The target is peptide deformylase from Actinomycetota.

Target sequence: MYEIRTLGDPVLRERCREVTQFDRKLRRLTESMIEVMDAAEGVGLAASQIGILKRLFVWRHPTSNKSSVFVNPVIVESSQEQQSGAEGCLSVPGFSVEVPRAARVVVEACDLEGRPLRFEAIDLLARIMQHEIDHLDGTLIVDRTSAEERRRVLREHRAAREAEEHMAR

Starting binder sequence: NIEELKKEMEKLERKIEKVEEKIAKLLAELEELKRELESIIISADDNFEYEALRFKMLKDIHKMERKIFFFEYILNEYKRELEEERQ

The two are predicted to dock like this:
């Protein structure tokens, strides 16, 4: 099982590459990503969060509980109306920050067979789509929150890492 | 028909009740974790130990807060659906 990469790992800042082969390896990667997401009790996971620089993410619908994979996702419409709300991230563990997002987006992507799909998302689902697509561009929630919150998260994260390193000695 | 709507509403009411119970349990657990965090007493010589433990507990607290938020979303969706069927 892959390990989730956390803030400070350079892989989280890389731009993911388009998927061009819809093969058995892609299916196995997707299955692993869903397993990692579920084990961490997350609602979404981008491939870069496990160190794989491919443009795909998995997510689980909150009421139907169905898992999905969006390959090569692109936001093709964004509402002018915004929403603000708290976000956490499996790659920024221990933090929750206020993040503004479009209230509604339309995502175009491919399924595992390379077939086109189009998904309109509002509210929480729109937040999930925008959050996961940000990961594919190397953007984290610390980049989307206030400068004050970003400084707090980075300072506290560094202090926690220093403490963990000291205790390991 | 009316019998089918009645059965569907009763099903939604059961789902709502179960989610409310889950949220209440998670809120109680969250409050306990927060009390434990506040009660941590370490010596001045163990600042790194305190920071490491505090951060570990903060990770657990924020994970639980995300869970509660997720279940609250589900609850609101079920309540919205129930209200639509009553109309």
């Amino acid at each position: 099982m892959y390990e989730i990469r956390t803030l400070g790992d350079p892989v989280l800042r890389e731009r993911c590459r388009e998927v061009t082969q819809f093969d058995r390896k892609l299916r196995r990667l997707t299955e692993s990503m869903i397993e990692v997401m579920d084990a961490a009790e997350g609602v979404g996971l981008a491939a870069s969060q496990i160190g794989i620089l491919k443009r795909l993410f998995v997510w689980r619908h909150p009421t139907s509980n169905k898992s999905s994979v969006f390959v090569n996702p692109v936001i093709v419409e964004s509402s002018q109306e915004q929403q603000s709300g708290a976000e956490g991230c499996l790659s920024v563990p221990g933090f929750s920050v206020e993040v503004p997002r479009a209230a509604r987006v339309v995502v175009e992507a491919c399924d595992l067979e390379g077939r086109p799909l189009r998904f309109e998302a509002i509210d929480l689902l729109a937040r999930i789509m925008q959050h996961e697509i940000d990961h594919l561009d190397g953007t984290l929630i610390v980049d989307r929150t206030s400068a004050e919150e970003r400084r707090r998260v980075l300072r506290e994260h560094r202090a926690a890492r220093e403490a963990e390193e000291h205790m390991a000695r | 028909n009316i019998e089918e709507l009645k059965k569907e509403m009763e099903k939604l009411e059961r789902k709502i009740e179960k989610v409310e119970e889950k949220i209440a349990k998670l809120l109680a657990e969250l409050e306990e974790l927060k009390r434990e965090l506040e009660s941590i007493i370490i010596s001045a010589d163990d600042n790194f130990e305190y920071e490491a433990l505090r951060f570990k507990m903060l990770k657990d607290i924020h994970k639980m807060e995300r869970k509660i938020f997720f279940f609250e979303y589900i609850l609101n969706e079920y309540k919205r659906e129930l209200e639509e069927e009553r109309q």

All structures and binding effects described here are computed predictions, not experimental measurements.

The design E51I/H62V/F70W/K79E is predicted to be neutral relative to the starting binder. In the binder's second helix, W70 keeps the phenylalanine's contacts with target V43 and P62 and adds R60, H61 and L124, while I51 settles against target A163. V62 still meets target G94 and F95 but cannot form the histidine's hydrogen bond to the G94 backbone. Position 79 makes no lasting contact. Gains and losses may cancel, and the starting binder remains the incumbent.

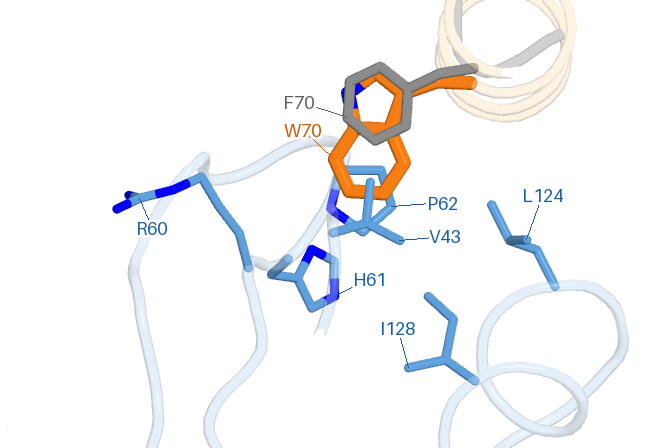
F70W, with the old side chain in gray, the new one in orange, and target V43, R60, H61, P62, L124 and I128 in blue. Dashes in these pictures mark polar contacts in a single prediction; the text follows the consensus of the predictions, so the two can differ.

With E49I/K67Y/F69M/Y73N, the modelled interface deteriorates sharply. No reliable pose emerges, so only the old contacts offer clues. The design removes binder K67's salt bridge to target E41 and shrinks Y73, which covers target P62 and L124. It also alters E49, against target M167, and the marginally engaged F69.

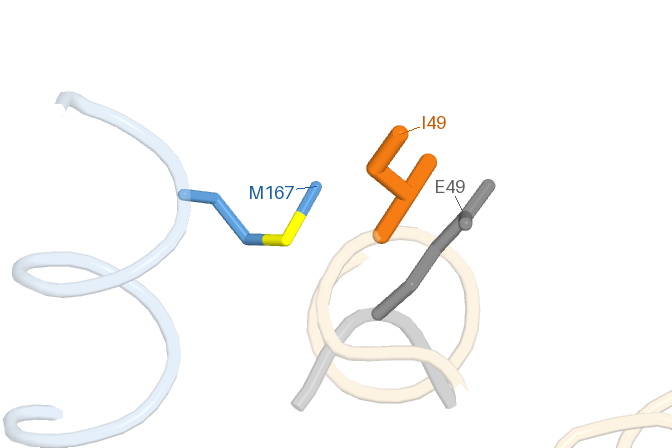
E49I beside target M167, with the variant laid onto the earlier pose.

K59M/F70Y is predicted to bind far worse. The binder can no longer be placed with confidence. Methionine removes the charge of a lysine lying along target P93 and G94, and tyrosine adds a hydroxyl to the ring against target V43 and P62. Burying that hydroxyl could be costly, but the two effects cannot be separated.

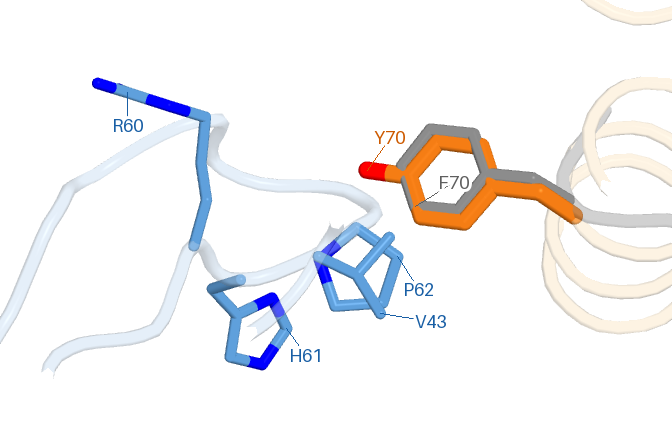
F70Y with target V43, R60, H61 and P62.

F55H alone leaves predicted binding about the same. The binder's phenylalanine rests on target F95 and A160. Histidine keeps A160 and trades F95 for hydrogen bonds to E164 and the P93 backbone, while binder R54 gains a salt bridge to target E156. Polar bonds appear to compensate for lost hydrophobic contact, and the incumbent stays.

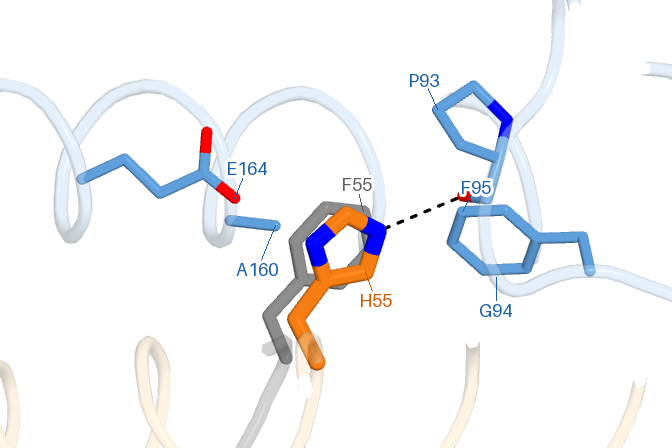
F55H with target P93, G94, F95, A160 and E164.

F70W/N76K is predicted to be beneficial. The larger indole holds target V43 and P62 and extends to H61 and L124, whereas binder position 76 has no stable contact before or after. Wider coverage of this largely nonpolar patch is the likely explanation, although F70W is not tested alone and its earlier combination was neutral. This design becomes the incumbent.

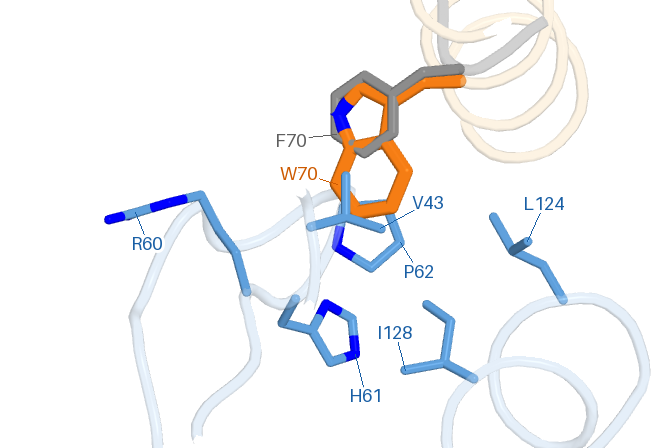
F70W with target V43, R60, H61, P62, L124 and I128.

F55V gives a large predicted loss. The model finds no dependable pose. Valine is probably too short to span target F95 and A160 as the binder's phenylalanine does, and it cannot offer histidine's compensating hydrogen bonds.

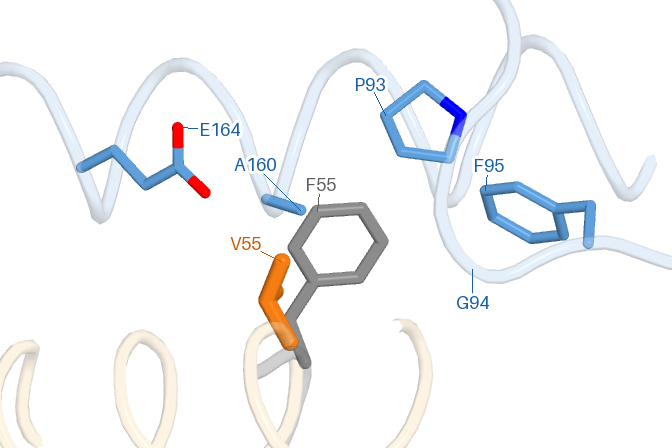
F55V with target P93, G94, F95, A160 and E164.

K59L scores below the incumbent. There, binder K59 lies along target P93 and G94 and also forms a salt bridge with E164. Leucine retains only P93. Binder F55 picks up P93 and H62 gains a hydrogen bond to the target F95 backbone, apparently without making up the difference.

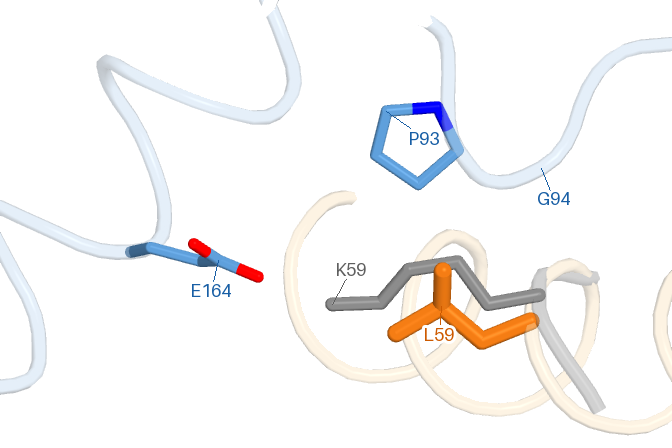
K59L with target P93, G94 and E164.

For E51N/K59V, the prediction is essentially no change. Binder N51 only grazes target A163, and the salt bridge from binder K63 to target E41 disappears. V59, like leucine, loses the E164 salt bridge, but it keeps both P93 and G94. Fit against this target loop may therefore matter more than charge, though the second substitution clouds the comparison. Neither is retained.

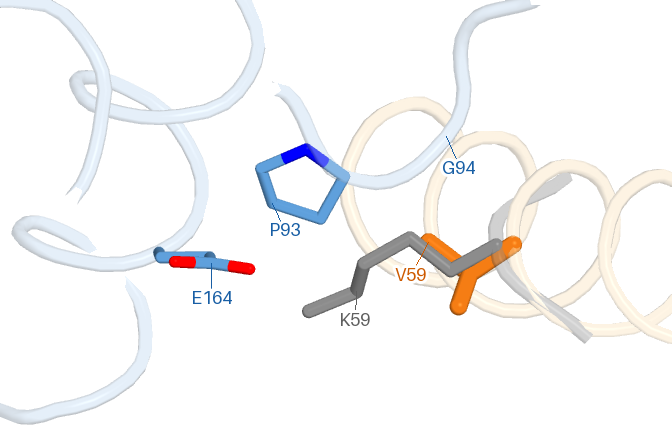
K59V with target P93, G94 and E164.

The modelled interface improves with R66F. In the incumbent, the binder's arginine only brushes target G88, whereas phenylalanine rests on V43. Binder H62 also gains a hydrogen bond to the target F95 backbone. A nonpolar ring plausibly suits this surface better than a flexible, charged side chain, and R66F joins F70W/N76K in the incumbent.

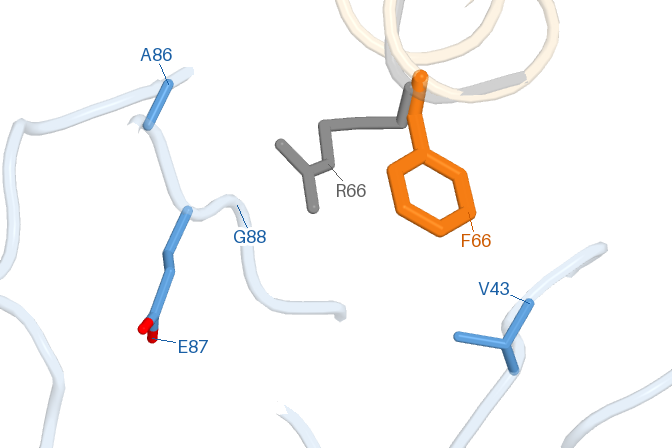
R66F with target V43, A86, E87 and G88.

L58Q/Y73G is predicted to be strongly deleterious. Glycine strips away the binder ring covering target P62 and L124 and may also weaken the helix. Q58, replacing a leucine with no persistent contact, scarcely reaches target G94. Other contacts shift as well, with binder H62 losing its hydrogen bond to the G94 backbone and K59 leaving P93. The missing ring is the likelier cause, but it is not isolated.

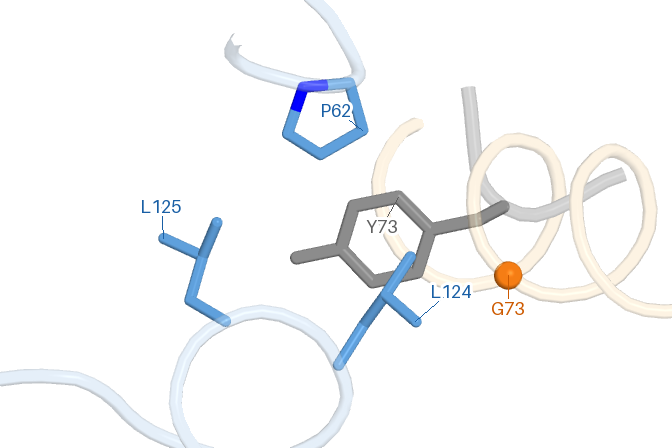
Y73G with target P62, L124 and L125.

F48Y/E51I/F55R/Y73F is predicted to bind worse than the incumbent. Locally, the substitutions look favorable. Binder Y48 keeps target A163 and H166, I51 meets A160 and A163, and F73 adds L125. R55 gives up target F95 for hydrogen bonds to H157 and the P93 backbone and a salt bridge to E164. However, binder K59 loses its own bridge to E164, K67 loses E41, and H62 loses its bond to the F95 backbone. The new polar contacts may simply displace existing ones.

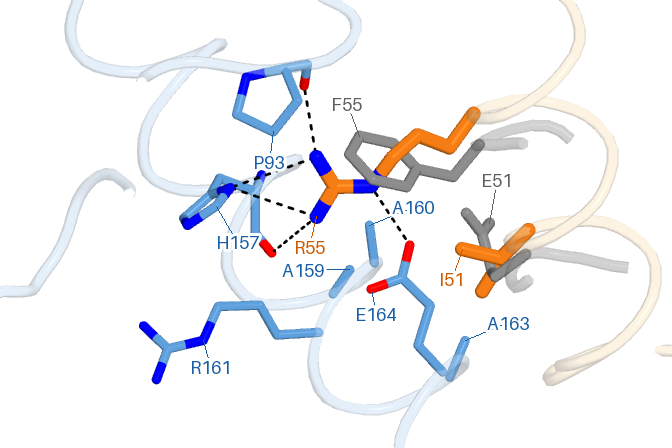
F55R and E51I with target P93, H157, A159, A160, R161, A163 and E164.

A large predicted loss follows F48N/F55I/K59T/F66V. No convincing pose remains. The binder loses aromatic rings facing target A163 and H166, F95 and A160, and V43, along with the lysine that pairs with E164. The result echoes F55V, although any of the four substitutions could contribute.

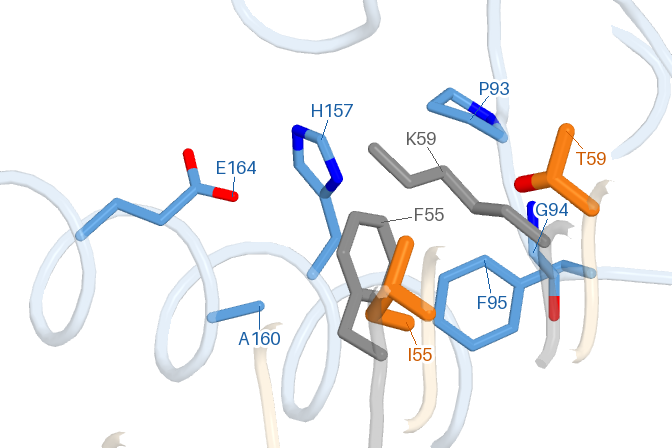
F55I and K59T with target P93, G94, F95, H157, A160 and E164.

R35A/A52V/H62V/Y78W scores above the incumbent. Binder V52 adds target E164 to the alanine's contact with A163, and nearby F48 reaches M167. V62 stays against target G94 and F95 without the histidine's backbone hydrogen bonds, which thus appear dispensable here. W78 meets target T63 as tyrosine did, and position 35, in the first helix, has no steady contact. Binder F66 moves from target V43 to A86 and E87, and W70 loses I128. Closer packing on the target's terminal helix may help, but no single substitution can be credited. All four enter the incumbent.

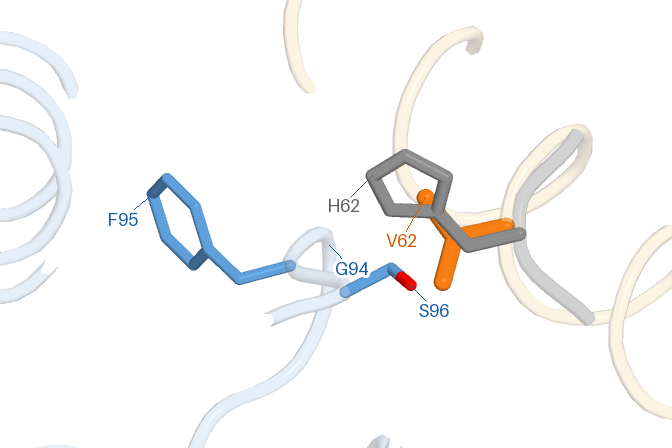
H62V with target G94, F95 and S96.

E13K/F48D is predicted to be neutral. Binder D48 keeps the phenylalanine's contacts with target A163, H166 and M167 and adds a hydrogen bond to H166, while position 13 stays out of the interface. Position 48 thus seems not to need an aromatic ring. The incumbent is unchanged.

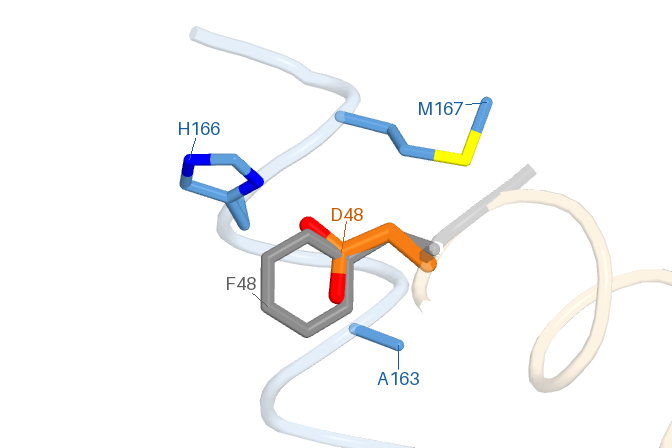
F48D with target A163, H166 and M167.

E51R/V62I/K63G/F69W scores far below the incumbent. The binder adopts a different pose, in which I62 leaves target G94 and F95 for V43, G63 loses the lysine's contact with E41, and R51 meets A160. W69, replacing a barely engaged phenylalanine, lies across target I122, D123, L124 and L125 and hydrogen-bonds to D123. This new patch apparently does not repay the loss of the original arrangement.

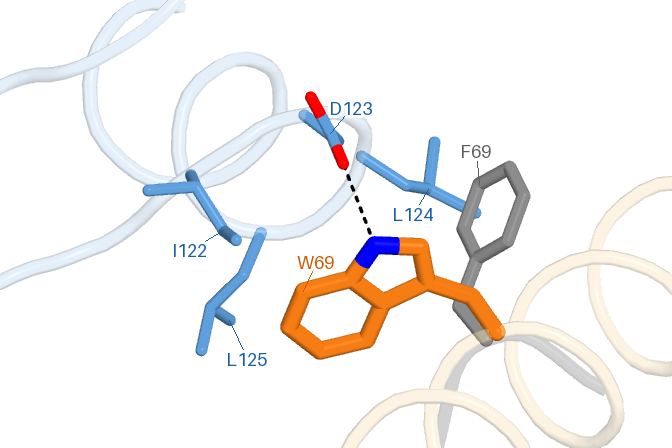
F69W with target I122, D123, L124 and L125, with the old binder laid onto the new pose.

The best design overall carries R35A/A52V/H62V/R66F/F70W/N76K/Y78W. It has a confidently modelled interface and is predicted to bind far better than the starting binder.

Final sequence: NIEELKKEMEKLERKIEKVEEKIAKLLAELEELKAELESIIISADDNFEYEVLRFKMLKDIVKMEFKIFWFEYILKEWKRELEEERQ

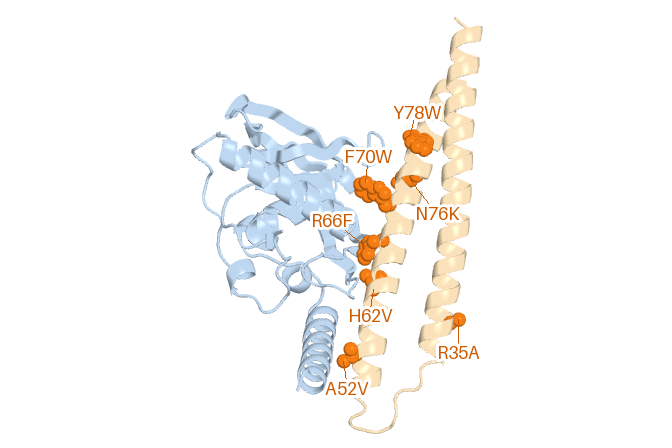
The final complex, with the target in pale blue, the binder in pale orange, and side chains that differ from the start as orange spheres.

The predictions favor a long binder helix with a largely nonpolar face. At one end of that face, they favor tryptophan at 70 over target V43, H61, P62 and L124, an aromatic ring at 73 over P62 and L124, and phenylalanine at 66 near A86 to G88. In the middle, lysine at 59 and a compact residue such as valine at 62 fit the target's P93 to F95 loop, while lysines at 63 and 67 face E41. Toward the other end, position 55 needs reach, from phenylalanine against target F95 and A160 or from a hydrogen-bonding histidine. Valine at 52 suits target A163 and E164, and position 48 tolerates either phenylalanine or aspartate.

The clearest things to avoid are valine at 55 and leucine at 59. Designs that shrink position 73, put glycine in the binding helix or add tyrosine at 70 also score poorly, though each carries other substitutions. Extra hydrogen bonds and salt bridges do not reliably improve predicted binding, particularly when existing contacts are lost in exchange.